# Antibody Fv mutations at a helical site on a Streptomyces phosphopantetheine-binding protein

A single phenylalanine is the only aromatic residue in this site on a Streptomyces phosphopantetheine-binding protein. The rest is a largely helical surface of aliphatic, polar and charged side chains. All structures and binding outcomes here are computed, and none is an experimental measurement.

Target sequence: MPRALDTASLEQAVAEIWCDILDLPVTKPSEDFMASGGDSIQLLRLISRVKSEFGTELSLVEFLKEPTVESVVAAIAAQS

Starting Fv: VH: EVKLEESGGGLVQPGGSMKLSCAASGFKLDDIEMDWVRQSPEKGLEWVAEIFSYGGIIAIHYAESVKGRFTVSRDDSKSSVYLQMNSLRAEDTGIYYCSGWTRRYWGQGTLVTVSA VL: QVVLTQSPGIMSASPGEKVTITCSASSSRGPMYWFQQKPGTSPKLWIYSTSFLASGVPARFRGSGSGTSYSLTISRMEAEDAATYYCQQYSNNRVTFGGGTKLEIK

Computed backbone of the complex, before any changes:
């Protein structure tokens, strides 16, 4: 059964994963993945890491409409 | 039930070679990260290598201590990951684990002893 | 390139005591992971993505931290919590472990 997650802790975790993949010191939750320098291989690594850590399947098509930390957090929360 | 099982360890001379296998069951290797991690009394846990794949794209990373000597591969049809170890040194001695899903699953380990 | 320094290296705690194990990173990186290992067994993922408990981990455990300073806390020590704890972090898609903290029961 999915359980409620602490949104602040989840946002921190996703932002940290995001920054590790993109080799950035920080990010805002609204920053665009591609605008932050993300390429297609890094995008695939993000999708894979979200799946392995949180069990969440990110839809590539839907994610690319708004490719942000906020969108990843929302997807994890919706599927949890 | 997810299971990982290492095999292929044993005694080997310095400069020798050995190939480790990790058989996975209970999940597919397709779009996940698999790692090799070793452990010794002197160094504790030490990451060795990863193999990442997604949609046919493969990325492999190695620890500096093994780069150029060790090669990771996988065979999806056999649900297996391999570690080819060449030019072995005494400091490569340890228990070798395979792990998956961001080190969520671990095998039991296989002992590698590099000694004259 | 990231170095993880765990403190203390060894400690003891009585049943019911609060335990805090720390992990300092040489540079600010992504989230911290923690593993528990008992003698003769494989490591087990204990805490992932800094603050989330792995399946089956008792609620008395807590992970926290950010930047270069992270901790694993046990609100009330129990005998079964005696183990070695390792922290782990990514750095440029490479994986680094701390040296471990051996936690013993008094």
């Amino acid at each position: 059964m999915p359980r409620a997650l602490d949104t602040a802790s989840l946002e921190q975790a996703v932002a940290e994963i995001w920054c590790d993949i993109l080799d950035l010191p920080v990010t805002k939750p609204s920053e665009d993945f591609m605008a932050s320098g993300g390429d297609s291989i890094q995008l695939l690594r993000l999708i894979s890491r979200v799946k392995s850590e949180f069990g969440t399947e990110l839809s590539l098509v839907e994610f690319l409409k708004e490719p942000t930390v906020e969108s990843v957090v929302a997807a994890i929360a919706a599927q949890s | 039930e997810v299971k990982l099982e290492e095999s292929g360890g044993g005694l080997v001379q310095p400069g020798g070679s050995m190939k480790l296998s990790c058989a996975a069951s209970g999940f597919k290797l397709d779009d996940i990260e698999m790692d090799w991690v070793r452990q010794s009394p002197e160094k504790g846990l030490e990451w060795v290598a990863e193999i990442f794949s997604y949609g046919g794209i493969i990325a492999i990373h190695y620890a500096e201590s093994v780069k150029g000597r060790f090669t990771v591969s996988r065979d999806d049809s056999k649900s297996s990951v391999y570690l080819q170890m060449n030019s072995l040194r005494a400091e490569d001695t340890g228990i070798y684990y395979c792990s998956g899903w961001t080190r969520r699953y671990w095998g039991q380990g296989t002992l590698v002893t590099v000694s004259a | 390139q990231v170095v993880l320094t765990q403190s203390p290296g060894i400690m003891s705690a009585s049943p019911g005591e609060k335990v805090t194990i720390t992990c300092s990173a040489s540079s600010s990186r992504g989230p911290m992971y923690w593993f528990q290992q008992k003698p003769g067994t494989s490591p087990k993922l204990w805490i992932y993505s800094t603050s989330f408990l792995a399946s089956g981990v008792p609620a008395r455990f807590r992970g926290s931290g950010s930047g270069t300073s992270y901790s694993l806390t046990i609100s009330r020590m129990e005998a079964e919590d005696a183990a070695t704890y390792y922290c782990q972090q990514y750095s440029n898609n490479r994986v680094t472990f701390g040296g471990g903290t051996k936690l013993e029961i008094k």

Numbering is sequential within each chain. Each design is made from, and compared with, the running best, initially the starting Fv.

## Design 1: heavy-chain p.Ala59Leu, light-chain p.Ser49Arg and p.Phe52Ile

Heavy-chain Ala59 in CDR-H2 grazes target Arg45. In light-chain CDR-L2, Ser49 hydrogen-bonds to target Glu53, and Phe52 rests against target Ser9, Leu10 and Phe54. The design comes out far behind in the prediction. With no reliable binding arrangement, the cause cannot be traced to one mutation.

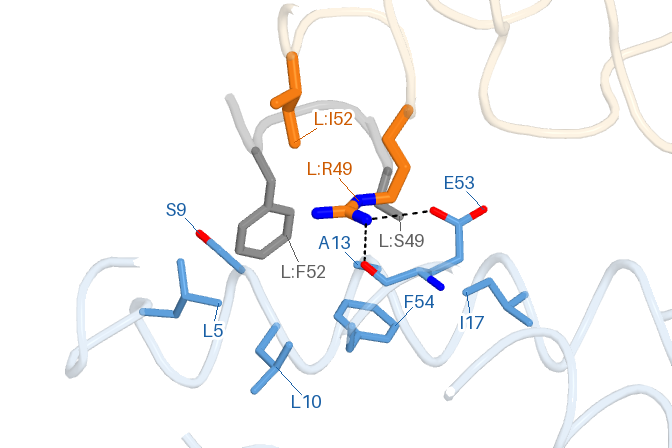
Light-chain p.Ser49Arg and p.Phe52Ile near target Leu10, Glu53 and Phe54, with old side chains gray, new ones orange and target residues blue. In every panel, a dashed line is a polar contact in that particular model; some don't hold up in repeat predictions, and the text doesn't count them.

## Design 2: light-chain p.Phe52His

Histidine alone replaces the phenyl ring lying against target Ser9, Leu10 and Phe54. In the prediction, this comes out far behind. No dependable pose emerges; the smaller, more polar ring probably suits this mostly nonpolar patch poorly.

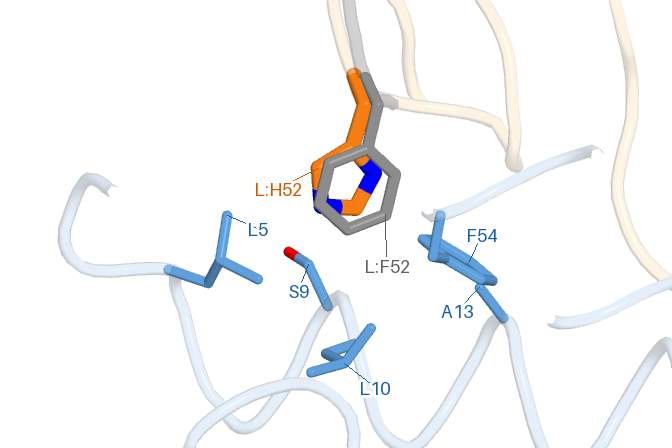
Light-chain p.Phe52His, overlaid on the earlier pose, beside target Ser9, Leu10 and Phe54.

## Design 3: light-chain p.Phe52Trp

The same ring, beside target Leu10 and Phe54, is enlarged to an indole. Tryptophan comes out far behind in the prediction, without a settled pose. Together with the histidine result, this suggests that shape matters here and aromaticity is not enough.

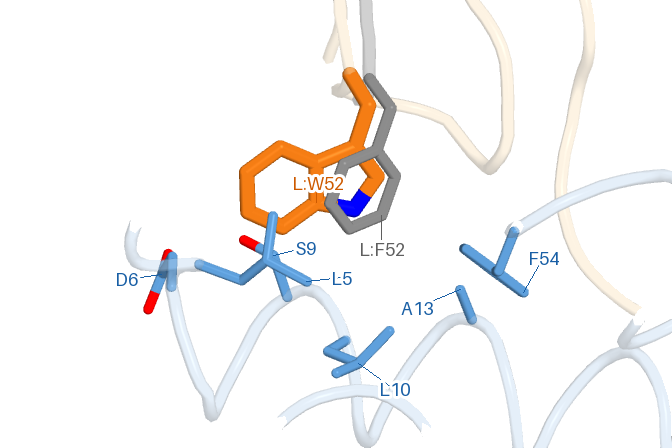
Light-chain p.Phe52Trp, overlaid on the earlier pose, near target Leu5, Leu10 and Phe54.

## Design 4: heavy-chain p.Phe52Tyr, light-chain p.Ser49Ala and p.Tyr90Lys

Heavy-chain Phe52 in CDR-H2 lies against target Leu44, Arg45 and Ser48. Light-chain Ser49 bonds to target Glu53, and light-chain Tyr90 in CDR-L3 leans on target Arg49. The combination comes out far behind in the prediction and cannot be placed confidently. Lysine could repel target Arg49, but its effect is not isolated.

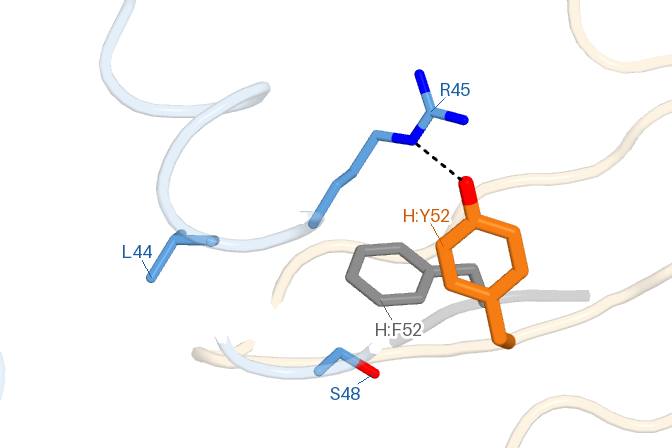
Heavy-chain p.Phe52Tyr with target Leu44, Arg45 and Ser48.

## Design 5: heavy-chain p.Phe52Tyr

The only change is a hydroxyl on the ring that contacts target Leu44, Arg45 and Ser48. The design comes out far behind in the prediction, with its pose uncertain. The hydroxyl may lack room or a polar partner, and this mutation could suffice to explain design 4.

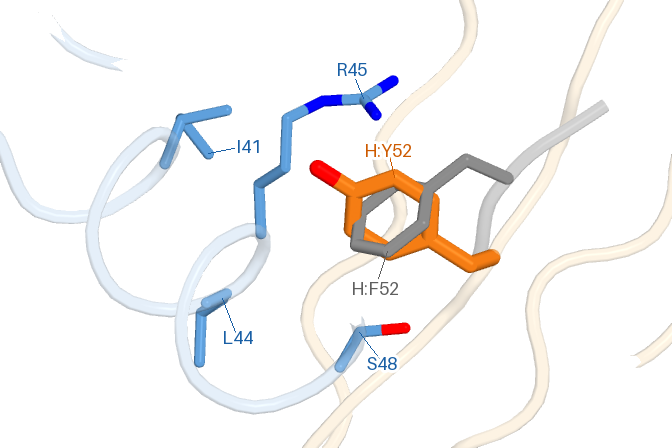
Heavy-chain p.Phe52Tyr near target Ile41, Leu44, Arg45 and Ser48.

## Design 6: heavy-chain p.Phe52Val and p.Tyr54His, light-chain p.Tyr90Val

Heavy-chain Phe52 and Tyr54 both touch target Leu44, with the tyrosine also reaching target Ile47, while light-chain Tyr90 meets target Arg49. Predicted binding comes out far behind. No credible pose is found, perhaps because shrinking these aromatics together removes too much packing surface.

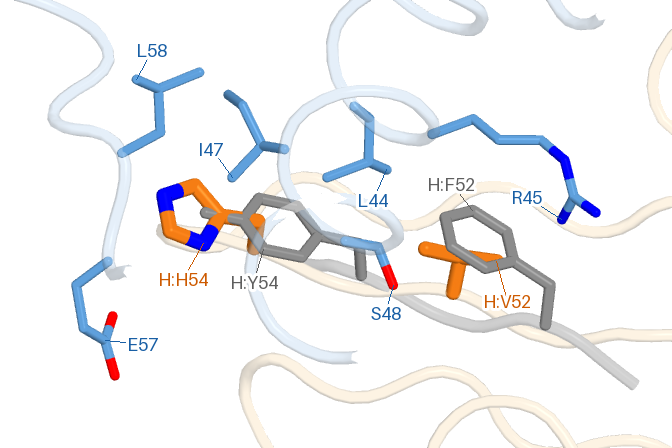
Heavy-chain p.Phe52Val and p.Tyr54His beside target Leu44, Arg45, Ile47 and Ser48.

## Design 7: light-chain p.Ser49Ala

This mutation removes the hydroxyl that hydrogen-bonds to target Glu53. It comes out far ahead in the prediction and becomes the running best. Light-chain Ala49 now nestles against target Phe54. Elsewhere, heavy-chain Ile57 reaches target Ile41, and light-chain Asn93 loses its packing against target Arg45.

A methyl group probably suits the neighboring phenyl ring better than a hydroxyl, and target Glu53 still has light-chain Tyr33 as a hydrogen-bond partner. The same alanine is present in design 4, where its companions evidently mask the benefit.

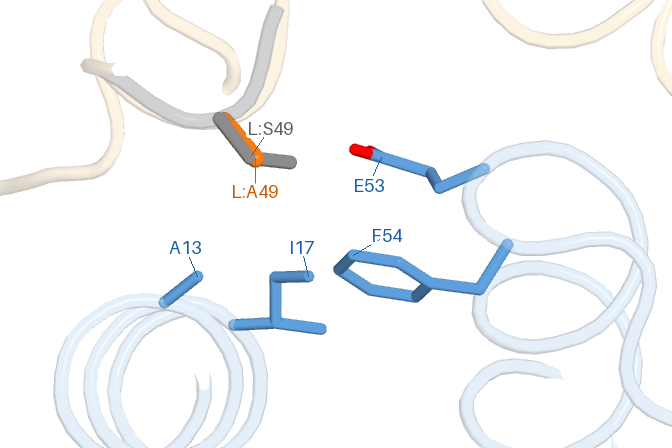
Light-chain p.Ser49Ala among target Ala13, Ile17, Glu53 and Phe54.

## Design 8: heavy-chain p.Trp101Asp, light-chain p.Pro31Leu and p.Asn92Gly

Heavy-chain Trp101 in CDR-H3 covers target Ser52. Light-chain Pro31 in CDR-L1 sits against target Glu16 and Ile17, and the backbone of light-chain Asn92 in CDR-L3 bonds to target Asp20. This set comes out far behind the alanine design in the prediction, with no trustworthy pose. Losing proline could loosen CDR-L1, although the other mutations may contribute.

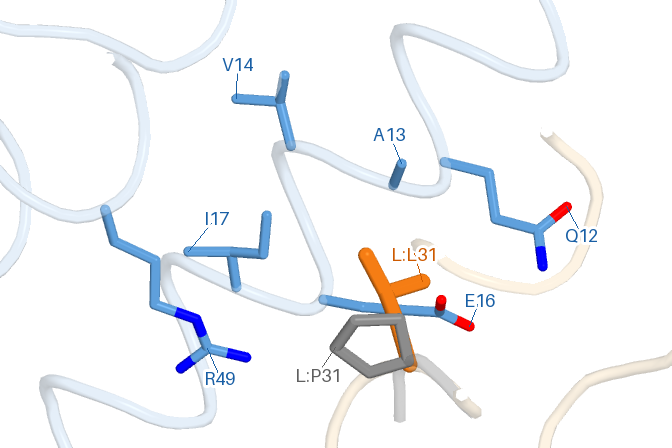
Light-chain p.Pro31Leu, overlaid on the earlier pose, near target Ala13, Glu16 and Ile17.

## Design 9: light-chain p.Arg29Ile, p.Gly30Asp and p.Tyr33Ile

In and beside the light-chain CDR-L1 loop, Arg29 forms a salt bridge with target Asp23, Gly30 skims target Glu16 and Asp20, and Tyr33 hydrogen-bonds to target Arg49 and Glu53. The prediction has this design coming out far behind, without a clear pose. Plausible causes are the lost polar partners and a new negative charge facing an acidic surface.

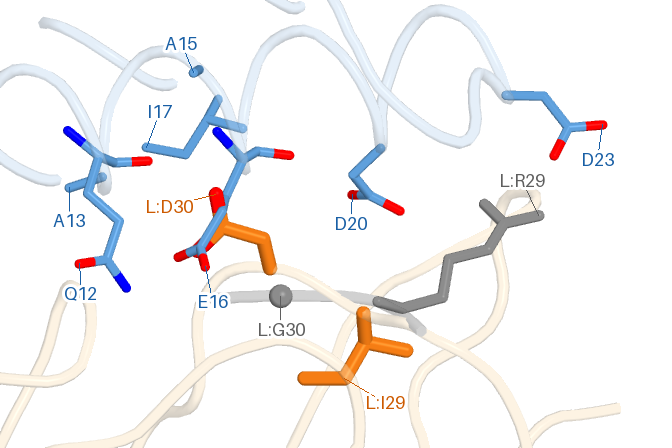
Light-chain p.Arg29Ile and p.Gly30Asp, overlaid on the earlier pose, facing target Glu16, Asp20 and Asp23.

## Design 10: light-chain p.Gly30Tyr

A large ring replaces the glycine that only brushes target Glu16 and Asp20. It comes out far behind in the prediction, and the placement is unreliable. Despite its slight contact, glycine may allow a close approach or a loop conformation that tyrosine prevents.

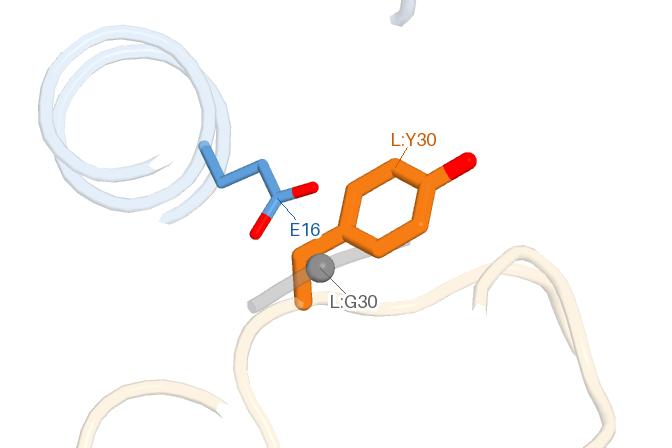
Light-chain p.Gly30Tyr beside target Glu16.

## Design 11: heavy-chain p.Gly56Leu

Heavy-chain Gly56 in CDR-H2 has no persistent target contact. Leucine comes out about level in the prediction and is not carried forward. It likewise stays clear of the target, which probably explains the tolerance. A new backbone hydrogen bond from heavy-chain Asp31 to target Ser48 brings no evident advantage.

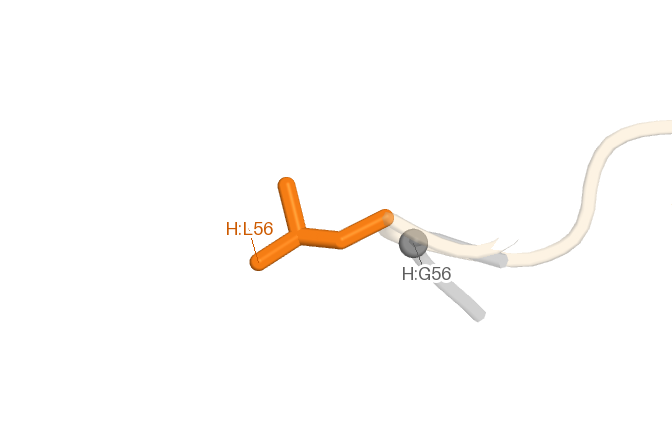
Heavy-chain p.Gly56Leu, with no target residue close enough to be drawn.

## Design 12: heavy-chain p.Trp101Asp and p.Thr102Gln, light-chain p.Asn92Gly

In heavy-chain CDR-H3, Trp101 lies against target Ser52 and Thr102 hydrogen-bonds to it. The light-chain Asn92 backbone bonds to target Asp20. The design comes out ahead in the prediction, and all three mutations join light-chain Ala49 in the running best.

Heavy-chain Asp101 now hydrogen-bonds to target Ser52, while heavy-chain Gln102 lies along target Arg49 and Ser52. Light-chain Gly92 only grazes target Asp20. Light-chain Tyr48 gains packing against target Glu53, whose backbone loses a hydrogen bond from heavy-chain Arg104.

Polar side chains plausibly suit this serine and its charged neighbors, but no single mutation can be credited. Design 8 shares the aspartate and glycine, so its result may reflect light-chain Leu31, the absence of the glutamine, or both.

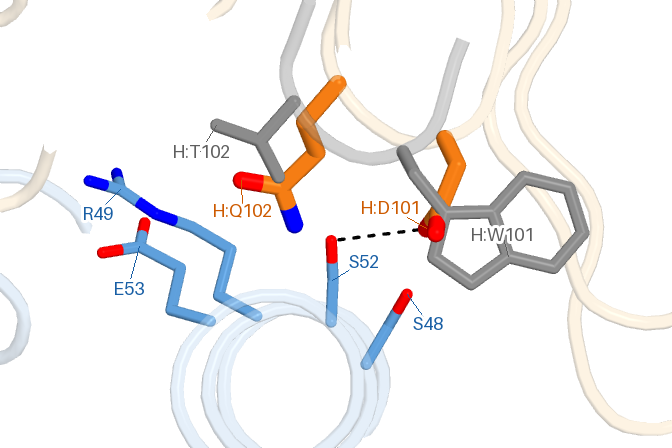
Heavy-chain p.Trp101Asp and p.Thr102Gln with target Ser48, Arg49, Ser52 and Glu53.

## Design 13: light-chain p.Gly30Tyr, p.Pro31Leu and p.Phe52Tyr

On the light chain, Gly30 skims target Glu16 and Asp20, Pro31 contacts target Glu16 and Ile17, and Phe52 meets target Ser9, Leu10 and Phe54. The variant comes out far behind design 12 in the prediction.

The pose shifts. Light-chain Tyr30 hydrogen-bonds to target Gln12, light-chain Leu31 touches target Ala13, Glu16 and Ile17, and light-chain Tyr52 moves to target Pro2 and Arg3. Heavy-chain Glu33 gains a salt bridge with target Arg45, and heavy-chain Phe52 gains packing against target Ile41 and Leu44. However, heavy-chain Tyr54, Ile57 and Asp101 lose target Ile47, Leu44 and Ser52, respectively. The added bulk seems to displace the Fv, and the new contacts apparently do not compensate.

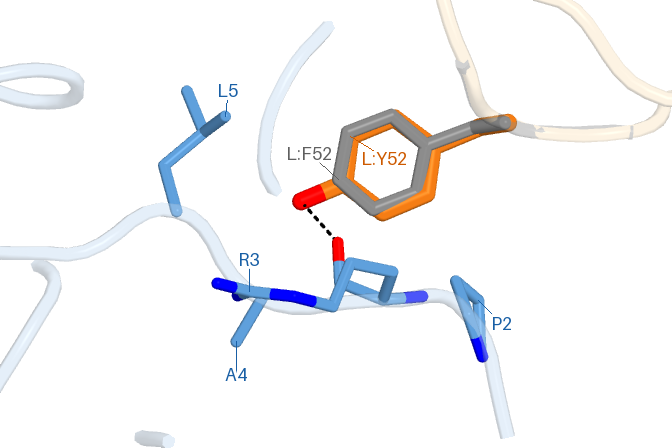
Light-chain p.Phe52Tyr near target Pro2, Arg3, Ala4 and Leu5, with the old binder overlaid on the new pose.

## Design 14: heavy-chain p.Tyr54Lys and p.Gln102Glu, light-chain p.Tyr90Glu

Heavy-chain Tyr54 covers target Leu44, Ile47 and Ser48. Heavy-chain Gln102 touches target Arg49 and Ser52, and light-chain Tyr90 also meets that arginine. These charged replacements come out far behind in the prediction, with no convincing pose. Glutamates might complement target Arg49, but any such benefit may be outweighed by the loss of the tyrosine rings.

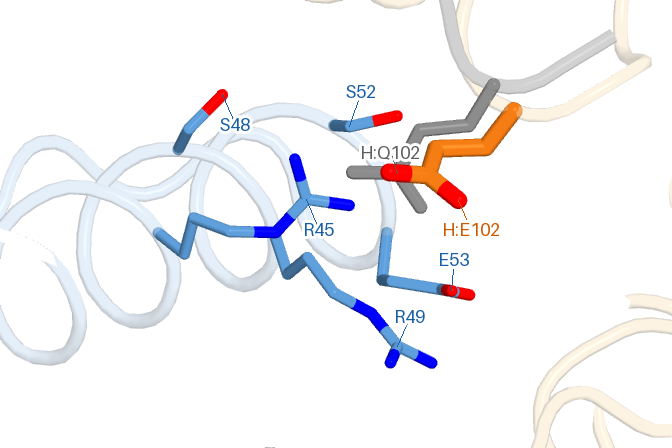
Heavy-chain p.Gln102Glu near target Arg45, Arg49, Ser52 and Glu53.

## Design 15: light-chain p.Arg29Val, p.Gly30Tyr and p.Phe52Tyr

Light-chain Arg29 forms salt bridges with target Asp20 and Asp23, light-chain Gly30 brushes target Glu16 and Asp20, and light-chain Phe52 lies against target Ser9, Leu10 and Phe54. In the prediction the design comes out far behind, its pose unresolved. Valine cannot keep the salt bridges, though design 10 suggests that light-chain Tyr30 alone could account for the result.

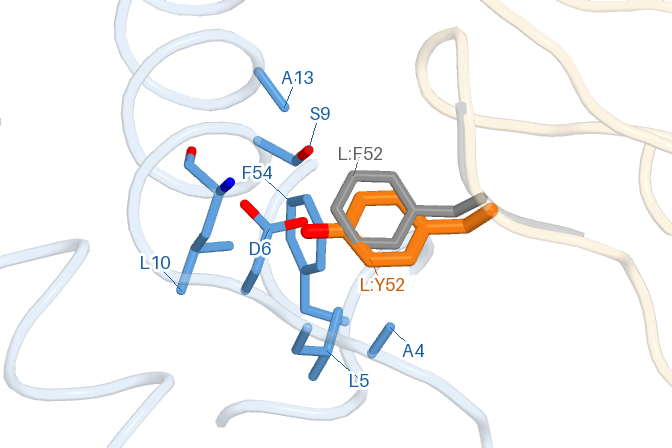
Light-chain p.Phe52Tyr, overlaid on the earlier pose, near target Ser9, Leu10 and Phe54.

## Resulting Fv

The overall best is design 12, carrying light-chain p.Ser49Ala and p.Asn92Gly with heavy-chain p.Trp101Asp and p.Thr102Gln. It comes out far ahead of the starting Fv in the prediction, and its modelled interface is moderately certain.

Final Fv: VH: EVKLEESGGGLVQPGGSMKLSCAASGFKLDDIEMDWVRQSPEKGLEWVAEIFSYGGIIAIHYAESVKGRFTVSRDDSKSSVYLQMNSLRAEDTGIYYCSGDQRRYWGQGTLVTVSA VL: QVVLTQSPGIMSASPGEKVTITCSASSSRGPMYWFQQKPGTSPKLWIYATSFLASGVPARFRGSGSGTSYSLTISRMEAEDAATYYCQQYSGNRVTFGGGTKLEIK

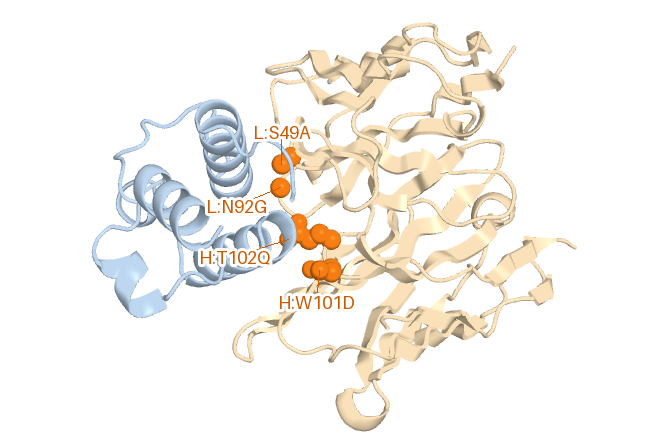
The whole final complex, with the target pale blue, the binder pale orange and side chains that differ from the start as orange spheres.

## What the target wants from a binder

The predictions favor closely fitted nonpolar groups on two patches. Around target Leu10 and Phe54, these are phenylalanine at light-chain 52 and alanine at light-chain 49. Along target Ile41 to Ser48, they are phenylalanine at heavy-chain 52, accompanied by heavy-chain Tyr54 and Ile57.

Polar partners serve the remaining surface in the model. Light-chain Arg29 pairs with target Asp20 and Asp23, heavy-chain Glu50 with target Arg45, and light-chain Tyr33 with target Arg49 and Glu53, while light-chain Tyr90 supports the same arginine. These are retained contacts, none tested alone. Near target Ser52, heavy-chain Asp101 and Gln102 are favored as a set with light-chain Gly92.

The predictions argue against replacing either Phe52, even with a similar ring, and against bulk at light-chain 30. Less certainly, they disfavor replacing light-chain Pro31 or exchanging the interface tyrosines for smaller or charged residues.